Client: Here are the starting sequences. How does this 82-residue minibinder sit on its target, a Blastococcus HIT family protein?

Target: MPDDWSCPTCGFRLYLPVDAPSLRATRLGLYSDARFPGRAILVFNRHAEHLEDLDAPDLQNLWSDVASVGRILRPLVGAARINYGVLGNANQHLHVHVIPRNPASEPLPTRPPWSDPRPMTELPSAVTERFRGQLQAALHQPRGT

Starting binder: GHDIVEEIFATEEDEVIASVKTEEEAYKYLYNIYLYTKYAGEIPDEDGKKLKRVYERLKAKFPNAVPNPAFVKEIEKVLARF

Here is the predicted structure of the unmutated complex.
Amino acid sequence: MPDDWSCPTCGFRLYLPVDAPSLRATRLGLYSDARFPGRAILVFNRHAEHLEDLDAPDLQNLWSDVASVGRILRPLVGAARINYGVLGNANQHLHVHVIPRNPASEPLPTRPPWSDPRPMTELPSAVTERFRGQLQAALHQPRGT
Amino acid sequence: GHDIVEEIFATEEDEVIASVKTEEEAYKYLYNIYLYTKYAGEIPDEDGKKLKRVYERLKAKFPNAVPNPAFVKEIEKVLARF
Repeated sequence: MPDDWSCPTCGFRLYLPVDAPSLRATRLGLYSDARFPGRAILVFNRHAEHLEDLDAPDLQNLWSDVASVGRILRPLVGAARINYGVLGNANQHLHVHVIPRNPASEPLPTRPPWSDPRPMTELPSAVTERFRGQLQAALHQPRGT
Repeated sequence: GHDIVEEIFATEEDEVIASVKTEEEAYKYLYNIYLYTKYAGEIPDEDGKKLKRVYERLKAKFPNAVPNPAFVKEIEKVLARF
């Protein structure tokens, strides 16, 4: 079931939502960004702007969700590493970028993803839908089973 | 956004090659072929062979579309299954 959530405070919404009910504090979305196949985003479930304002349980659940997604994505896309970023300069609703890195295809594999000079293209839609399906399957399973 | 791989499958091969006019366009086609082949899962042999032929013909038409030779090797490794 597609997630059509948007933040009631700021209107933040995911471009390509992933139905991931096992996540505790975040909602998962994908980007269609061919430069970094599997590029994802985790958005905090309620309106908060600053990571440092979260209480300990929210902070623990946020980073547990991030780790759960990274654990699935890294082998799924065959990434050498996942980059995680908390920025917020353009959209202040608290979110974490989850960006798989593939040095074999990247022109600047040791630089941040924002330095990548490649033309912006979308993924083939079949690839995006397959990533979504694999993430949904993995994130419907109860944690710890 | 246009789905390049669906266009390749829906269009006669010679027409696909003729429609690609620049190195930038060729790069997008070659890279989308790579991504689909690597990540789409099971691909019928006929479809995979068409993607490989389109790759080879576009690479011949635009030999510098993918300038990194290590990445060319990676693409061809992925296409070798066809």

Consultant: Its third helix lies along the target's Arg118 to Phe131 stretch, also reaching target Ala34, Pro37 and Val77. Its N-terminal end meets target Pro124 and Ser125, and its last helix meets target Ala104 and Ser105. All structures and outcomes here are computed, with no experiment behind them.

Client: Binder Lys38 grazes target Val77, and Phe71 rests on target Ser105. What's your verdict on Lys38Tyr with Phe71Met?

Consultant: A predicted hindrance. Both keep similar contacts, but binder Tyr31 loses its hydrogen bond to target Arg118. Neither mutation can be blamed individually.

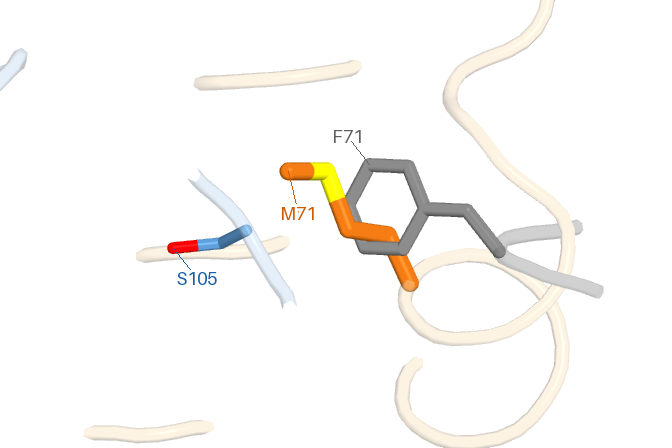
Phe71Met by target Ser105, with the old binder overlaid on the new pose: old side chain gray, new orange, target blue. Here and below, any dashes link polar atoms that lie close in one sampled model; only those that persist from model to model count as bonds in the text.

Client: Binder Asp3 touches target Pro124 and hydrogen-bonds to Ser125. Is Asp3Glu with Phe71Ser worse than the parent sequence, our best so far?

Consultant: Yes, it's predicted worse. Glu3 keeps those bonds but leaves target Pro124, while Ser71 trades packing for a bond to target Ser105's backbone. Lost packing may contribute.

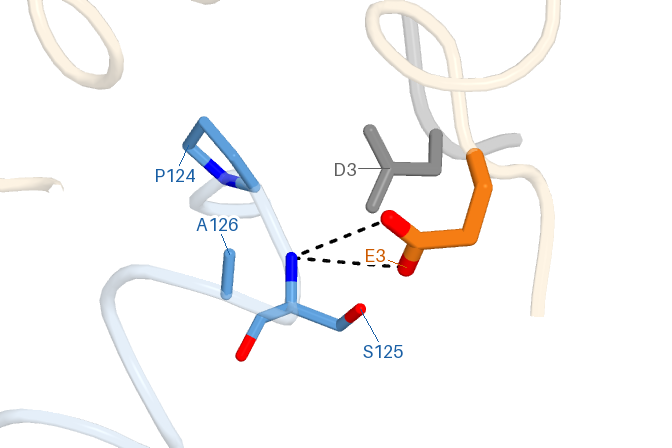
Asp3Glu beside target Pro124, Ser125 and Ala126.

Client: Binder Tyr39 nestles among target Pro37, Val77, Val127 and Phe131, hydrogen-bonding to Val77's backbone and, through its own backbone, to Arg130. What happens with Tyr39Val?

Consultant: Predicted binding falls sharply, and no reliable pose emerges. Valine is probably too short to fill that pocket.

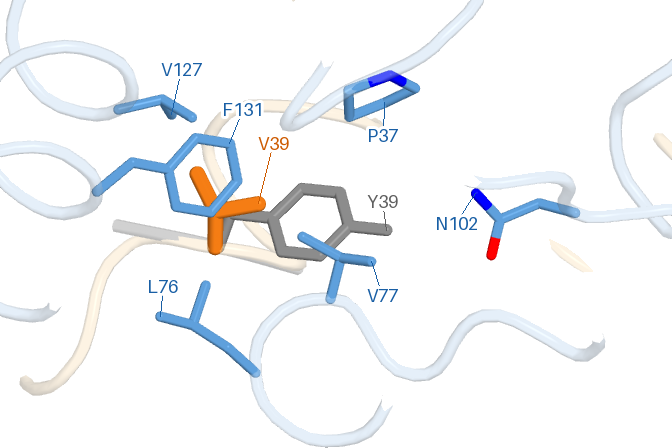
Tyr39Val overlaid on the parent's pose, near target Pro37, Val77 and Phe131.

Client: Binder Tyr31 leans on target Ala34 and hydrogen-bonds to its backbone and to Arg118. Does Tyr31Lys help or hinder?

Consultant: It hinders, in the prediction. Lysine swaps those contacts for a bond to target Thr121. A positive charge may sit poorly near target Arg118.

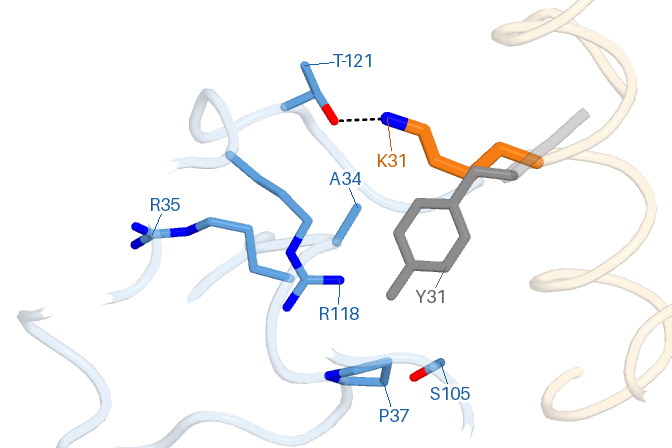
Tyr31Lys among target Ala34, Arg118 and Thr121.

Client: Is Tyr39Ile, in the tyrosine's pocket by target Val77, worse than the parent sequence?

Consultant: Yes, far worse as modelled, with no trustworthy placement. Hydrophobicity alone seems insufficient; like valine, isoleucine branches near the backbone and may fit badly.

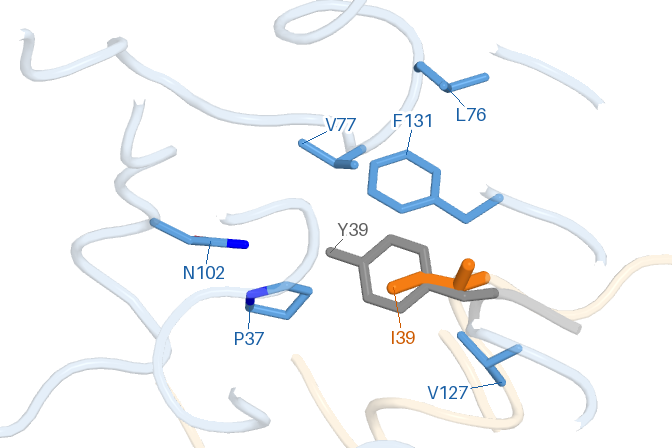
Tyr39Ile with target Pro37, Val77, Val127 and Phe131.

Client: Binder Glu6 hydrogen-bonds to target Ser125. Suppose Glu6Leu accompanies Tyr39Leu in the pocket?

Consultant: Expected binding decreases. Leu39 retains the pocket packing and the bond to target Arg130, but loses the one to Val77. Leu6 merely brushes target Ser125. Either missing bond could matter.

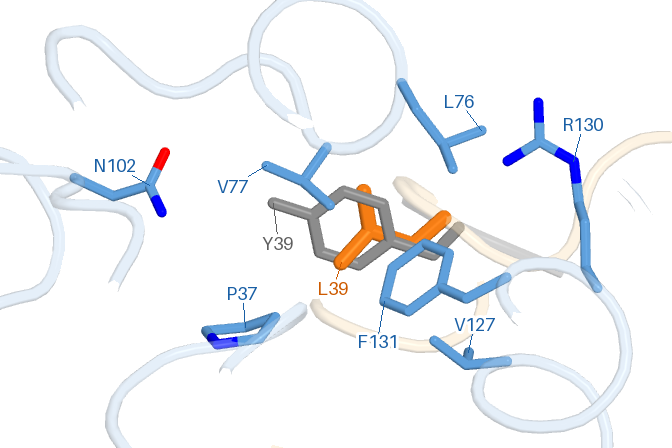
Tyr39Leu among target Pro37, Val77, Val127 and Phe131.

Client: Binder Tyr34 has no steady target contact, while Asp3 holds target Ser125. Your verdict on Asp3Leu with Tyr34Glu?

Consultant: A large predicted hindrance, leaving no dependable pose. Leucine's side chain cannot hydrogen-bond, and glutamate might disturb the binder's own packing, but their effects can't be separated.

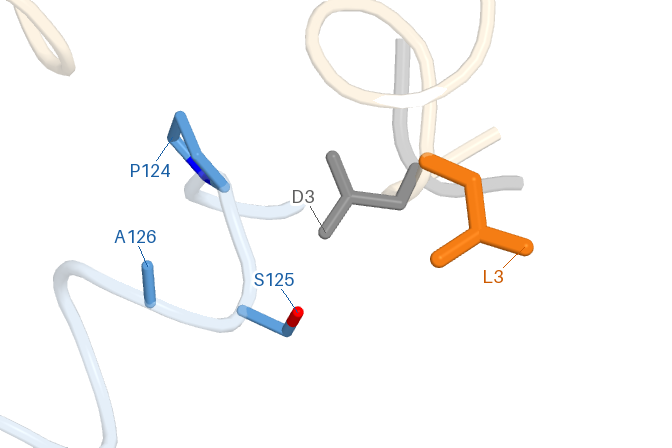
Asp3Leu near target Pro124, Ser125 and Ala126.

Client: Binder Ala40 just reaches target Val127 and Arg130. Is Ala40Leu worse when paired with Asp3Thr, beside target Ser125?

Consultant: No, the predictions are comparable, so the parent sequence stays. Thr3 loses the bonds to target Ser125, while Leu40 settles against target Ala126, Val127 and Arg130. Gain may offset loss.

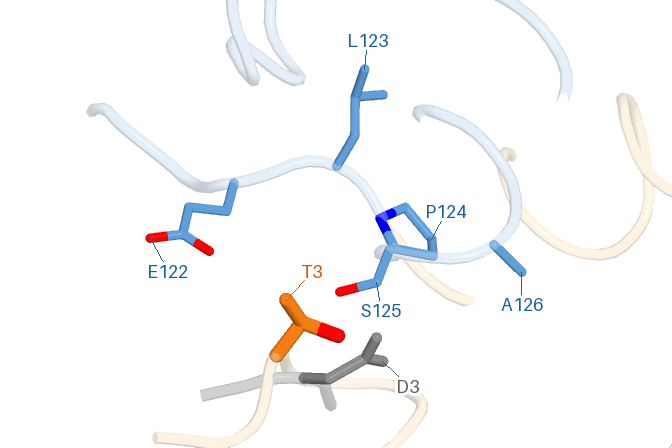
Asp3Thr along target Glu122 to Ala126.

Client: Binder Tyr27 lies against target Arg118 and Pro119. What does Tyr27His do?

Consultant: Predicted binding stays put, and the mutation isn't kept. Histidine makes no lasting contact, and binder Tyr31 lets go of target Arg118, suggesting these contacts are dispensable.

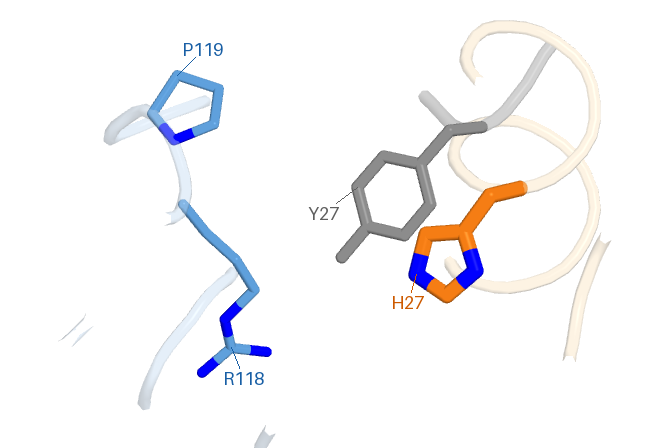
Tyr27His beside target Arg118 and Pro119.

Client: And Asp3Glu alone, at the contact with target Pro124 and Ser125: help or hindrance?

Consultant: A hindrance, as computed. This time Glu3 loses the hydrogen bonds and approaches target Glu122, a like charge. Across both Glu3 designs, the longer side chain seems to fit less well.

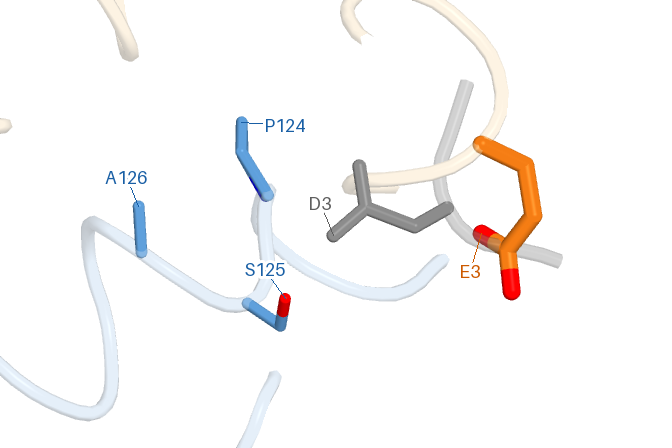
Asp3Glu by target Pro124, Ser125 and Ala126.

Client: Binder Val66, in a loop, has no regular target contact. Is Val66Ile worse?

Consultant: No, it's predicted better, and becomes the parent sequence. Isoleucine makes no steady contact either, so the contacts don't explain the gain.

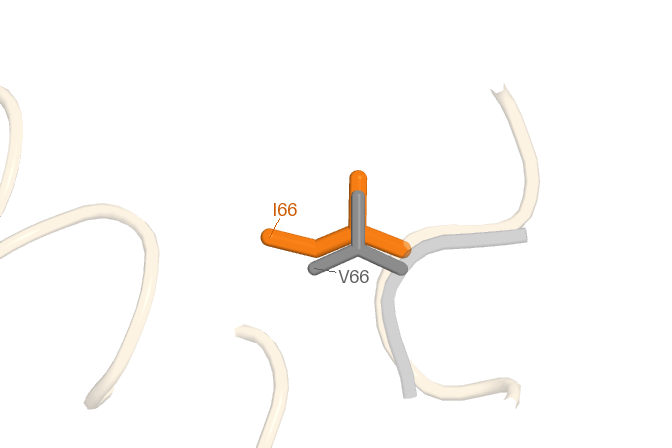
Val66Ile, with no target residue close enough to draw.

Client: In this parent sequence, binder Asn32 touches target Pro124 and hydrogen-bonds to Glu122's backbone. What happens with Asn32Met?

Consultant: Modelled binding holds level, and Asn32 stays. Methionine gives up the bond but contacts target Ala34, Thr121 and Pro124, while neighboring packing is lost. It looks like an even trade.

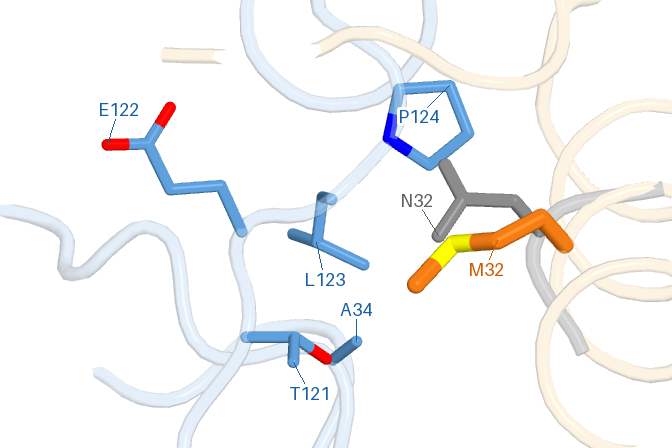
Asn32Met among target Ala34, Thr121, Glu122 and Pro124.

Client: Binder Tyr36 covers target Pro124 and Ala126, and Phe71 meets target Ser105. Your verdict on Tyr36Trp with Phe71Ser?

Consultant: A predicted hindrance. Tryptophan keeps only target Pro124, and serine again replaces packing with a bond to target Ser105's backbone. Either loss of packing could be responsible.

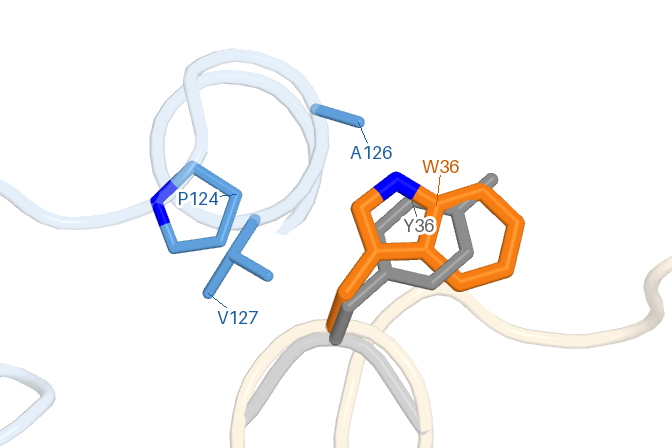
Tyr36Trp near target Pro124, Ala126 and Val127.

Client: Binder Leu35 sits against target Ala34 and Pro124. Is Leu35Ala worse?

Consultant: Yes, the prediction is worse. Alanine only skims target Leu123, Pro124 and Val127, probably leaving a gap in the hydrophobic center.

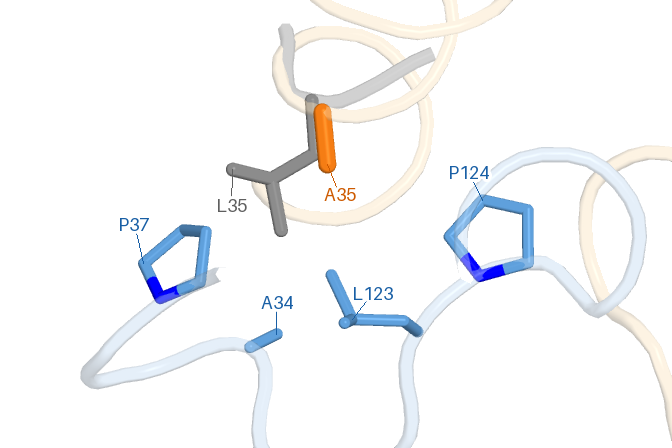
Leu35Ala among target Ala34, Pro37, Leu123 and Pro124.

Client: What happens if Tyr31Leu replaces the ring that bonds to target Ala34 and Arg118?

Consultant: Predicted binding increases, and the mutation joins the parent sequence. Leucine still packs against target Ala34, without either hydrogen bond. Given the lysine result, compact nonpolar contact seems to matter more here than polar bonds.

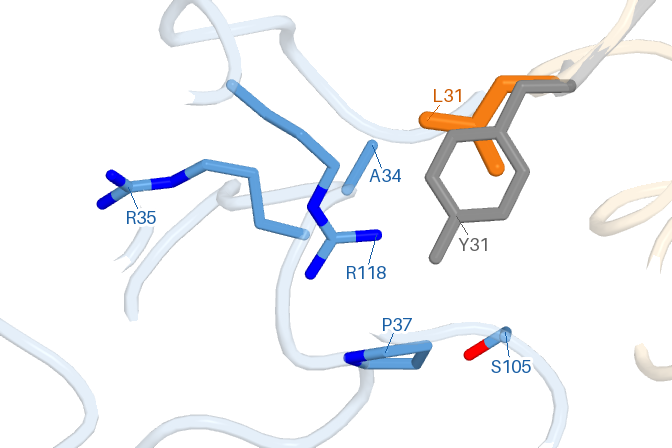
Tyr31Leu near target Ala34, Pro37 and Arg118.

Client: In the binder's loops, Pro44 has no stable target contact and Asn68 grazes target Ala104 and Glu106. Do Pro44Lys and Asn68Leu help or hinder?

Consultant: They're predicted to help, and both carry forward. Leu68 packs against target Glu106 and Pro107, while Lys44 makes no steady contact. The added packing is a plausible cause, though neither mutation is isolated.

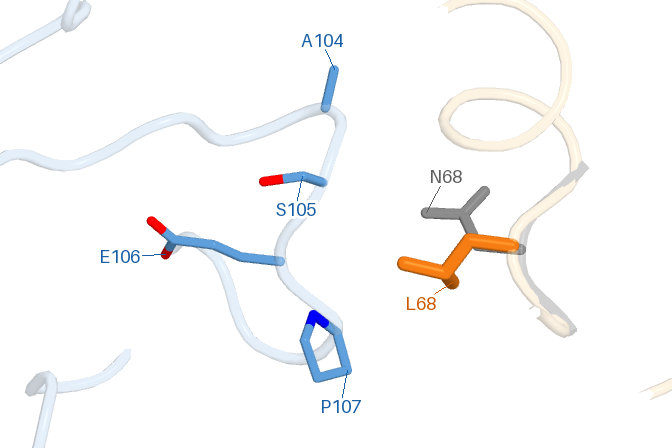
Asn68Leu beside target Ala104 to Pro107.

Client: Binder Tyr39 still occupies the pocket by target Val77 and Phe131. Is Tyr39Arg worse?

Consultant: Yes, much worse by prediction, with no convincing pose. Arginine has length, but likely pays for bringing charge into a nonpolar pocket near target Arg130.

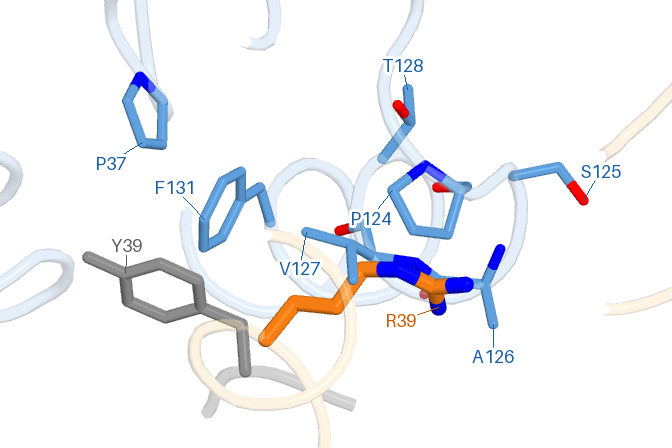
Tyr39Arg overlaid on the parent's pose, near target Pro37, Val127 and Phe131.

Client: Which design comes out best?

Consultant: The one carrying Tyr31Leu, Pro44Lys, Val66Ile and Asn68Leu. It's predicted to bind far better than the start, with a confidently modelled interface.

Final binder: GHDIVEEIFATEEDEVIASVKTEEEAYKYLLNIYLYTKYAGEIKDEDGKKLKRVYERLKAKFPNAIPLPAFVKEIEKVLARF

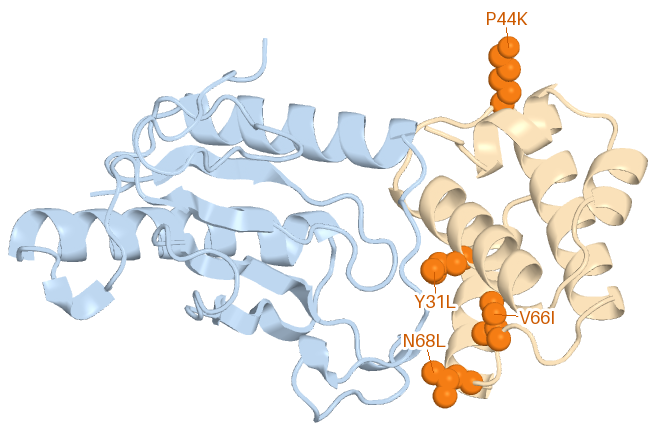
The final complex, target pale blue and binder pale orange, with changed side chains as orange spheres.

Client: So what does this target want?

Consultant: Above all, the predictions favor binder Tyr39, filling the pocket of target Pro37, Val77, Val127 and Phe131 and bonding to Val77's backbone. Around it they favor nonpolar bulk: binder Leu31 on target Ala34, and Leu35 and probably Tyr36 on target Pro124. At the edges, short, polar Asp3 suits target Ser125, and Leu68 may add grip on target Pro107. Binder positions 27 and 32 look more tolerant.

They disfavor small, beta-branched or charged replacements at binder position 39, lysine at 31, alanine at 35 and glutamate at 3. Keeping Phe71 looks prudent, though it only changes alongside other mutations.